# Designing a nanobody against a Halorientalis universal stress protein

The target is a universal stress protein from Halorientalis.

Target sequence: MVFLVPYDGSELSKAALERATDFASDEEIIALTVIPSGRHYAEMKGWTDETVAADDVQSRLEAEVADIAPQATFEVVRTESRPPSAKIAKIIRRKAIAHDASVVFLGSAHAGRRTSPVSSIGPGVVSDESYDVYLARTRN

Starting nanobody, numbered sequentially rather than by an antibody scheme: QVQLQESGGGLVQAGGSLRLSCAASGSTLSGYFVGWYRQAPGKQREFVAISLRRPTFYAGSVKGRFTISRDNAKNTVYLQMNSLEPEDTAVYYCNVAQVAAEYWGQGTQVTVSA

The predicted pose of the binder on its target:
């Protein structure tokens, strides 16, 4: 079975990835990263004041995923510079179906306010009947 | 508000079995994810088993030995624990969750002697 974990480097998505590793015994973990084009995403994350290519963003996110979940498969989808949250939710739903995912792990809004594109897409992803959605909380 | 009450813990010899129960009141368990966690002395609480809408998952250390189930008519969650080992000694907690809400029981002690 497959666990799909949308990952964008936010604390919420890190918590989701951690929960997927806790639940996995024989399951494959796929960390799915949607990377907007251009430098807006990197600037929002505070990673550089220099020109940042999508490959630099991908490498940073891939390293973060490997640190949290060494067994996870890292998967990237590239989009336009300012994708609407509905498009991101659609990409995640399509990937969940394509991988025959049993569970999609999302970070909980338990920390209050939305701070990343992944956390804003929860309602769109939760409404699909093809898989379960687990909302991971920051427990620490 | 959901209140959870665990029972069925106790002392058992290695290789033995126990069945834990978690009775819910204040709301039905229908529509909730239900799970079991445990905490041994001096350790952090760890995942044991969870029942989502369709699938169930188990910690690797208990897979094949433990079975989570529920009885909606009794509003109760069970954990059948077989082939118990001393390393299974812990306080076992029932957990129920949905999108925004999470509830915990007070725990039941399981002690497995050599």
């Amino acid at each position: 079975m497959v666990f799909l974990v949308p990952y964008d480097g936010s604390e919420l998505s890190k918590a989701a990835l951690e929960r997927a590793t806790d639940f996995a015994s024989d399951e494959e973990i796929i960390a799915l990263t949607v990377i907007p084009s251009g430098r807006h995403y990197a600037e929002m994350k505070g990673w550089t004041d220099e020109t940042v290519a999508a490959d630099d963003v991908q490498s940073r996110l891939e390293a973060e995923v490997a640190d949290i979940a060494p067994q996870a498969t890292f998967e990237v989808v590239r989009t336009e510079s300012r994708p609407p949250s509905a498009k991101i939710a659609k990409i995640i739903r399509r990937k969940a179906i394509a991988h025959d995912a049993s569970v999609v792990f999302l970070g909980s809004a338990h920390a209050g306010r939305r701070t990343s594109p992944v956390s804003s897409i929860g309602p769109g992803v939760v409404s699909d009947e093809s898989y379960d959605v687990y909302l991971a909380r920051t427990r620490n | 508000q959901v209140q959870l009450q665990e029972s069925g813990g106790g002392l058992v010899q290695a290789g033995g079995s126990l069945r834990l129960s978690c009775a819910a009141s204040g709301s039905t368990l229908s529509g909730y994810f239900v799970g079991w966690y445990r905490q041994a002395p001096g350790k952090q609480r760890e995942f044991v088993a969870i029942s989502l809408r369709r699938p169930t998952f188990y910690a690797g250390s208990v897979k094949g030995r433990f079975t989570i189930s529920r009885d909606n008519a009794k509003n109760t969650v069970y954990l059948q624990m077989n082939s118990l080992e001393p390393e299974d000694t812990a306080v076992y907690y029932c957990n129920v969750a949905q999108v925004a809400a999470e509830y915990w029981g007070q725990g039941t002690q399981v002690t497995v002697s050599a």

Nothing here is measured in the laboratory; all structures and binding outcomes are computational predictions.

## CDR1 and CDR2

Round 1. Is changing the binder's Phe33 to Trp, Arg53 to Tyr and Arg54 to Leu an upgrade over the starting design?

Prediction: No, it is a large downgrade, and the starting design remains the parent, the best design so far. In the parent, Phe33 rests against target Tyr134, while Arg53 forms a salt bridge with target Asp132 and a hydrogen bond to the backbone of target Tyr131. Arg54 only grazes the surface. The variant cannot be placed on the target with confidence. Removing positive charge beside an acidic patch may hurt, but so may the bulkier ring at 33.

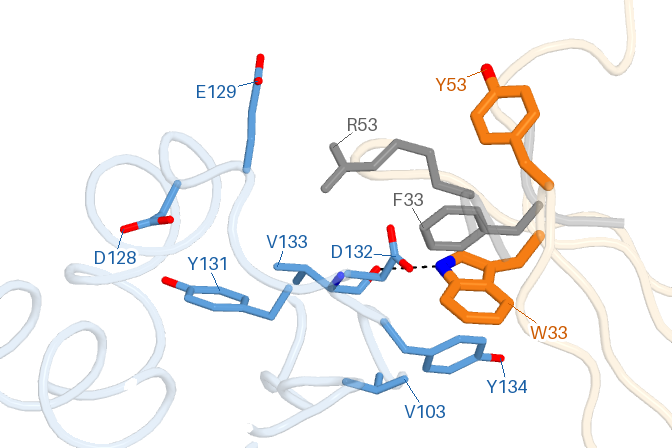
Phe33 to Trp and Arg53 to Tyr near target Tyr131, Asp132 and Tyr134, with old side chains gray, new ones orange and target residues blue. Each close-up shows one of several predicted models, with close polar atoms joined by dashes; some don't hold up in repeat predictions, and the text doesn't count them.

Round 2. Is there cause to worry about binding if the binder's Phe57 changes to Tyr?

Prediction: Yes, binding is expected to worsen greatly, so the parent stays. Phe57 lies against target Met1, Phe3, Glu27 and Val103, a mostly nonpolar patch. Tyrosine adds only a hydroxyl, yet no reliable complex emerges, so there are no new contacts to explain why this parent tolerates it so poorly.

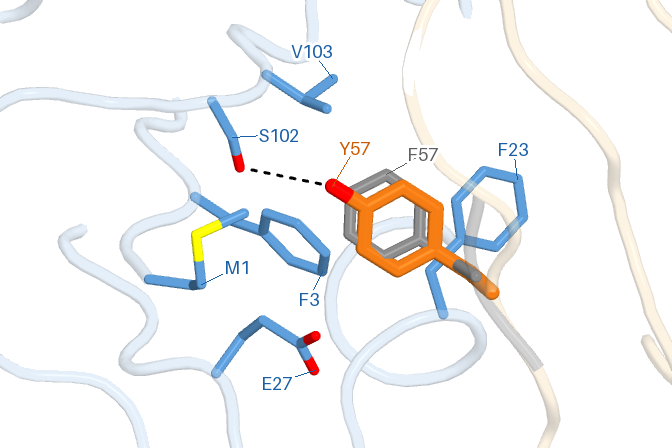
Phe57 to Tyr beside target Met1, Phe3, Glu27 and Val103.

Round 3. Could you say whether Phe57 to Asp is a favourable change in the binder?

Prediction: No, it is strongly unfavourable and is dropped. The variant has no dependable placement. Aspartate removes the ring that covers target Phe3 and Val103 and brings a negative charge near target Glu27, so lost packing and repulsion are both plausible causes.

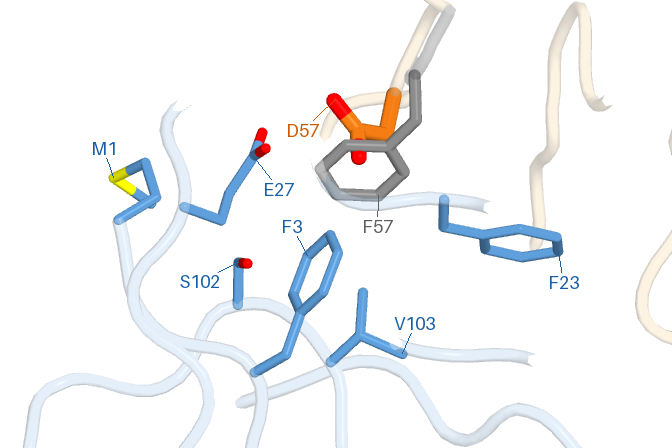
Phe57 to Asp beside target Met1, Phe3, Glu27 and Val103.

Round 4. Is complex formation favoured or disfavoured by changing the binder's Leu52 to Thr, Phe57 to Asn and, in CDR3, Val99 to Ile?

Prediction: Heavily disfavoured, and the parent is kept. In the parent, Leu52 sits against target Val103 and Asp132, Phe57 shares that valine, and Val99 meets target Leu135. The variant's binding geometry is uncertain. Smaller, polar side chains at 52 and 57 probably strip away nonpolar packing, although the three changes cannot be judged separately.

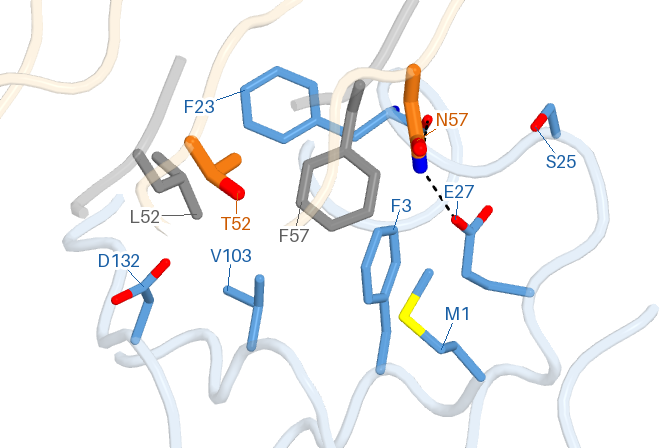
Phe57 to Asn and Leu52 to Thr, with target Phe3, Phe23, Val103 and Asp132.

Round 5. What verdict would you give the binder change Tyr58 to Arg?

Prediction: Unfavourable; computed binding falls sharply, and Tyr58 stays. This CDR2 residue only brushes target Phe23 and Ser25, yet the arginine variant finds no convincing position on the target. Such light contacts do not explain so large a loss.

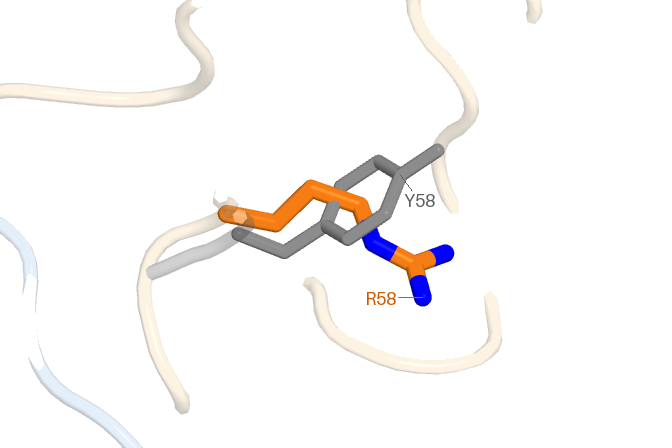
Tyr58 to Arg on the binder, with no target residue near enough to be drawn.

Round 6. Do Arg53 to Lys, Arg54 to Tyr and Tyr58 to His together upgrade the binder?

Prediction: No, they are a downgrade, and none is kept. Lys53 retains the positive charge but hardly reaches target Asp132, losing the salt bridge and the hydrogen bonds to target Tyr131 and Asp132. Tyr54 and His58 stay as peripheral as the residues they replace. Position 53 shows the clearest loss of contact, which makes it a suspect without isolating it.

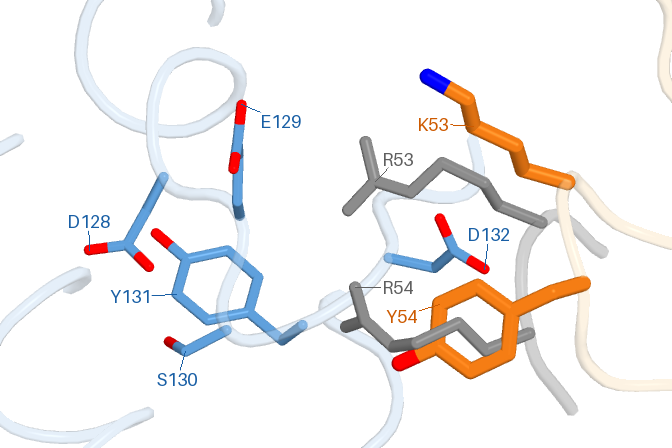
Arg53 to Lys and Arg54 to Tyr along the target stretch from Asp128 to Asp132.

## Along the target's Asp132 to Arg137 segment

Round 7. Should changing the binder's Ala97 to Asn raise any concern for binding?

Prediction: No, it is expected to enhance binding, and this design becomes the parent. Ala97, in CDR3, has no lasting contact with the target. Asn97 lies against target Tyr134 and hydrogen bonds to both that residue and target Arg137. Its amide can donate and accept hydrogen bonds, which seems to suit these polar partners. Elsewhere, binder Phe33 gains contact with target Asp132, and binder Glu102 with target Arg137.

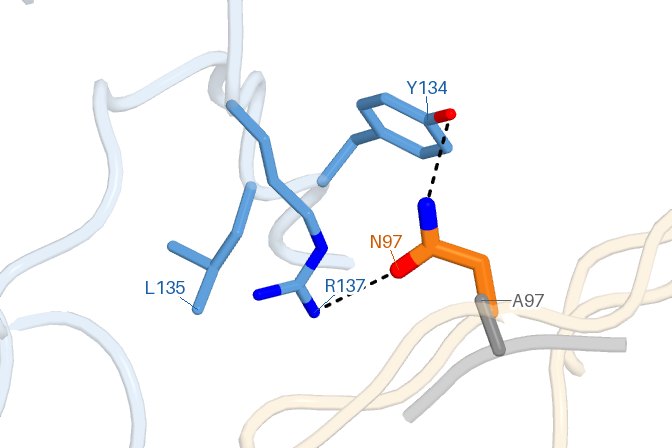
Ala97 to Asn near target Tyr134, Leu135 and Arg137.

Round 8. Would you call the binder's Pro55 to Asn a favourable change?

Prediction: Yes, favourable, and the new parent carries both Asn55 and Asn97. Pro55, in CDR2, only skims target Asp132. Asn55 hydrogen bonds to that residue through both side chain and backbone, and also to the backbone of target Ser102. Proline has neither a backbone NH nor a polar side chain, so supplying them probably explains the gain.

Neighbouring binder Arg54 now engages target Asp132 and the backbone of target Glu129. Some packing is given up in exchange: binder Phe33 and Arg53 against target Asp132, and binder Asn97 against target Tyr134.

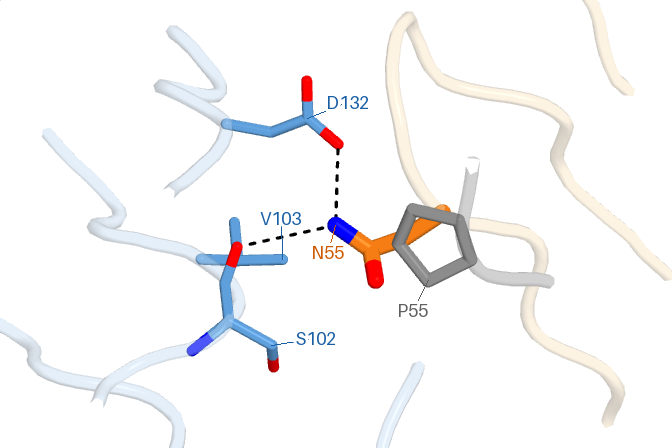
Pro55 to Asn near target Ser102, Val103 and Asp132.

Round 9. Does changing the binder's Val99 to Leu favour or disfavour the complex?

Prediction: Neither; formation is essentially unaffected, and the parent stands. Both residues lean on target Leu135 and hydrogen bond through their backbone to target Arg137. The longer side chain apparently finds nothing more to hold.

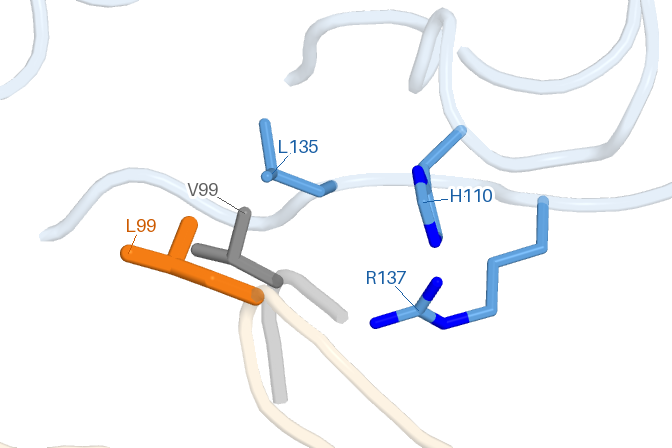
Val99 to Leu beside target His110, Leu135 and Arg137.

Round 10. What is the verdict on the binder's Phe33 to Tyr?

Prediction: Neutral; modelled binding is about flat, and the change is not adopted. The ring still lies on target Val133 and Tyr134. Tyr33 adds a hydrogen bond to that valine's backbone, and binder Arg53 gains one to the backbone of target Ser127. New hydrogen bonds need not bring a net gain, perhaps because polar groups must give up water to form them.

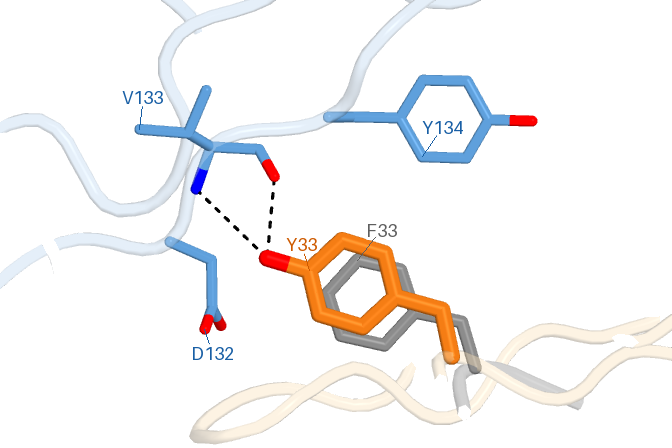
Phe33 to Tyr beside target Asp132, Val133 and Tyr134.

Round 11. Is a binder with Leu29 to Phe, Tyr58 to Leu and Val99 to Asp an upgrade over the parent?

Prediction: No, it is a downgrade and is set aside. Position 29 has no persistent target contact either way, and Leu58, like tyrosine, only brushes target Phe23 and Ser25. Asp99 keeps the backbone hydrogen bond to target Arg137 but loses the packing against target Leu135, whose backbone now bonds to binder Asn97. That lost packing is the visible cost, but the changes at 29 and 58 could matter through loop shape, so the cause is unresolved.

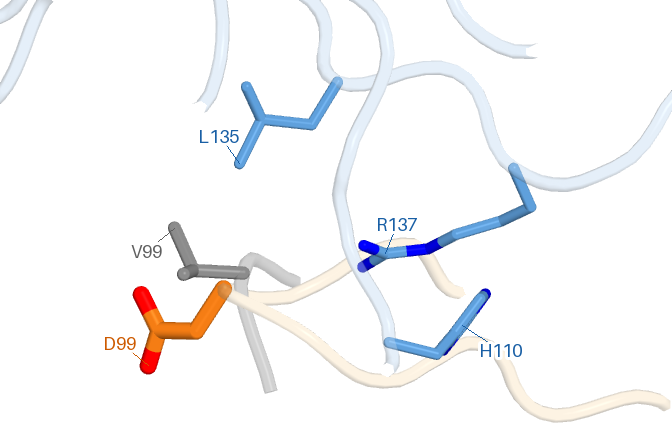
Val99 to Asp beside target His110, Leu135 and Arg137.

Round 12. Need we worry about binding when the binder's Gln98 changes to Asn?

Prediction: No, it seems to leave computed binding alone, and the parent is retained. Either residue bonds to target Arg137 through its backbone, which may be why a shorter side chain matters little. Binder Asn97 loses its hydrogen bond to the same arginine without an evident penalty.

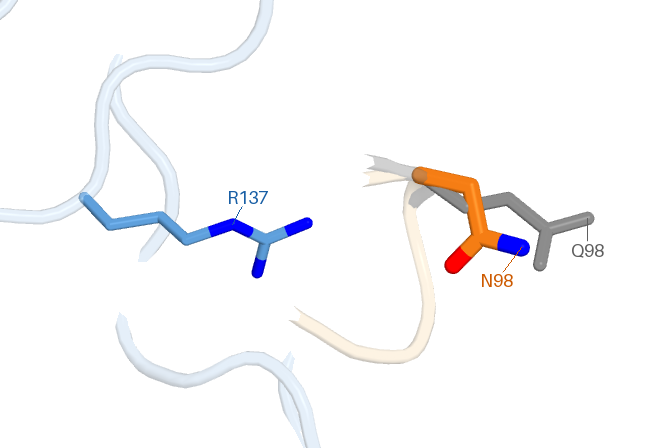
Gln98 to Asn next to target Arg137.

## The CDR2 face

Round 13. Could you say whether the binder's Arg53 to Trp is favourable?

Prediction: It is neutral, neither favourable nor harmful, so Arg53 stays. In this parent, Arg53 holds target Asp132 through a backbone hydrogen bond, without the salt bridge of the starting design. Tryptophan preserves that bond, and binder Arg54 gains packing against target Glu129. With binder Arg54 and Asn55 now engaging the aspartate, the side chain at 53 may matter less than it does in the starting design.

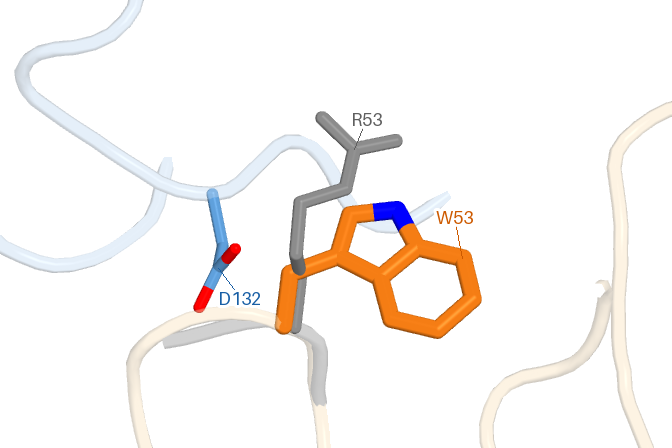
Arg53 to Trp next to target Asp132.

Round 14. In the present parent, is complex formation favoured or disfavoured by Phe57 to Tyr?

Prediction: Neither; formation is about the same, and Phe57 is kept. Tyr57 maintains the packing against target Phe3, Glu27 and Val103, reaches target Met1, and hydrogen bonds to target Ser102. Binder Phe33 and Asn97 also regain some packing. However, binder Asn55 loses its bond to the target's Ser102 backbone and its own backbone bond to target Asp132, and binder Arg54 no longer rests on that aspartate.

Gains and losses may cancel. The same change is very damaging in round 2, so a verdict can depend on the parent.

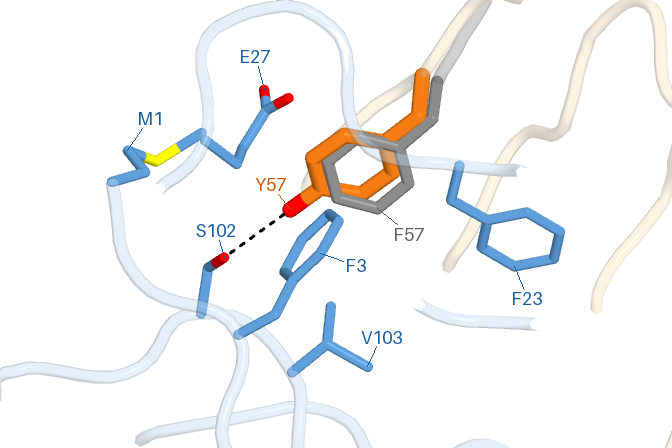
Phe57 to Tyr with target Met1, Phe3, Glu27, Ser102 and Val103.

## Around target Tyr134 and Arg137

Round 15. What verdict would you give the binder changes Phe33 to Asn, Gln98 to Thr and Val99 to Asp?

Prediction: Favourable; computed binding goes up, and all three pass into the parent. Asn33 keeps contact with target Tyr134 and trades packing against target Val133 for a hydrogen bond to its backbone. Thr98 and Asp99 preserve their backbone bonds to target Arg137. Asp99 gives up packing against target Leu135, while binder Asn97 bonds to that leucine's backbone and settles against target Tyr134.

Short polar side chains may suit the accessible backbone of this target strand, but no single change can take the credit. Val99 to Asp also appears in the weaker design of round 11, and it makes no modelled salt bridge with target Arg137.

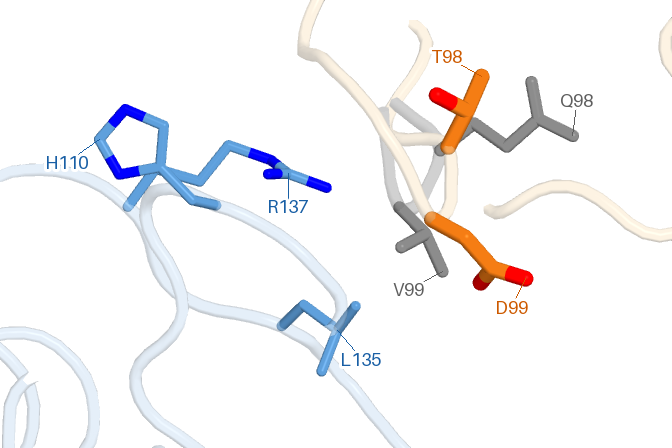
Val99 to Asp and Gln98 to Thr near target His110, Leu135 and Arg137.

Round 16. Is changing the binder's Leu52 to Ile, Asn97 to Leu and Asp99 to Leu an upgrade?

Prediction: No, it is a downgrade, and the parent holds. Leu97 touches target Tyr134 and Arg137, but its side chain cannot make asparagine's hydrogen bonds to them or to the backbone of target Leu135. Ile52 shifts from target Val103 and Asp132 to target Phe23 and Tyr134, while Leu99 keeps the backbone bond to target Arg137.

Binder Asn33 also loses its bond to target Val133, and binder Arg53 swaps its backbone bond to target Asp132 for packing. The thinner hydrogen bond network is a likely cause, though the changes are not tested singly.

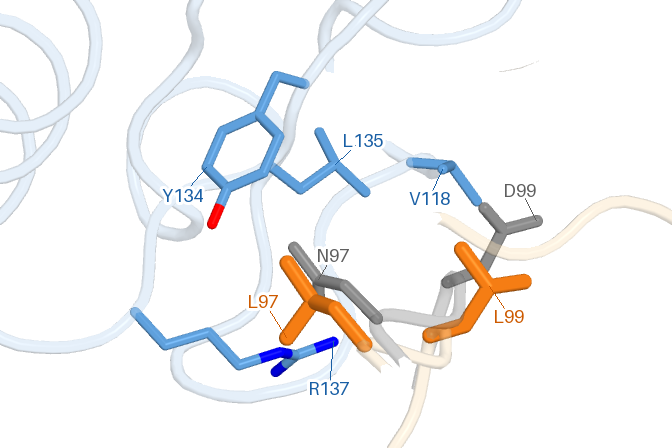
Asp99 to Leu and Asn97 to Leu near target Val118, Tyr134, Leu135 and Arg137.

## The whole interface

The best design is the one from round 15, predicted to bind far better than the start. It carries Phe33 to Asn, Pro55 to Asn, Ala97 to Asn, Gln98 to Thr and Val99 to Asp.

Final sequence: QVQLQESGGGLVQAGGSLRLSCAASGSTLSGYNVGWYRQAPGKQREFVAISLRRNTFYAGSVKGRFTISRDNAKNTVYLQMNSLEPEDTAVYYCNVNTDAAEYWGQGTQVTVSA

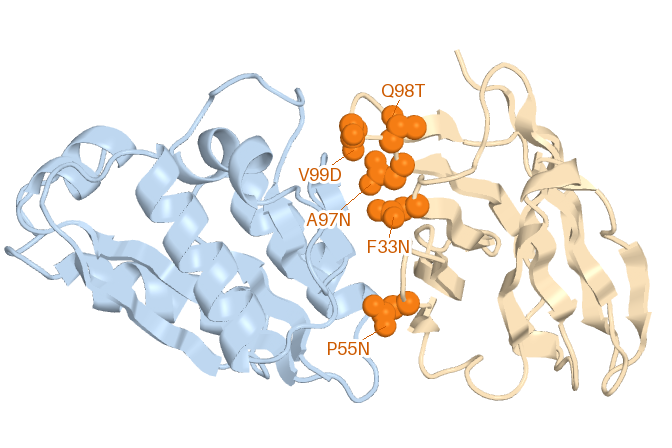
The final complex, with the target pale blue, the binder pale orange and side chains that differ from the start as orange spheres.

The predictions favour a binder that hydrogen bonds along the target's Asp132 to Arg137 segment. The clearest evidence is for asparagine at binder positions 55 and 97, each an improvement as a single change. The first engages target Ser102 and Asp132, and the second target Tyr134, Leu135 and Arg137. Binder Asn33 fits this pattern, although it is tested only in combination. Binder positions 98 and 99 work largely through their backbone and tolerate some variety, as does 53 once Asn55 and Asn97 are present.

Beside this polar network, the favoured design keeps nonpolar side chains: Phe47 and Ile50 against target Phe23, Leu52 against target Val103, and Phe57 over target Met1, Phe3 and Val103. Binder Arg54 holds the target loop around Glu129, and binder Lys63 pairs with target Asp26.

The predictions argue against a small polar or acidic residue at binder position 57, where even tyrosine is at best neutral. They also suggest caution in replacing binder Tyr58, or Arg53 and Arg54 together, since every design that does so fares worse. Where the binder's side chain makes hydrogen bonds, as at 97, they favour keeping the amide over a nonpolar group of similar size.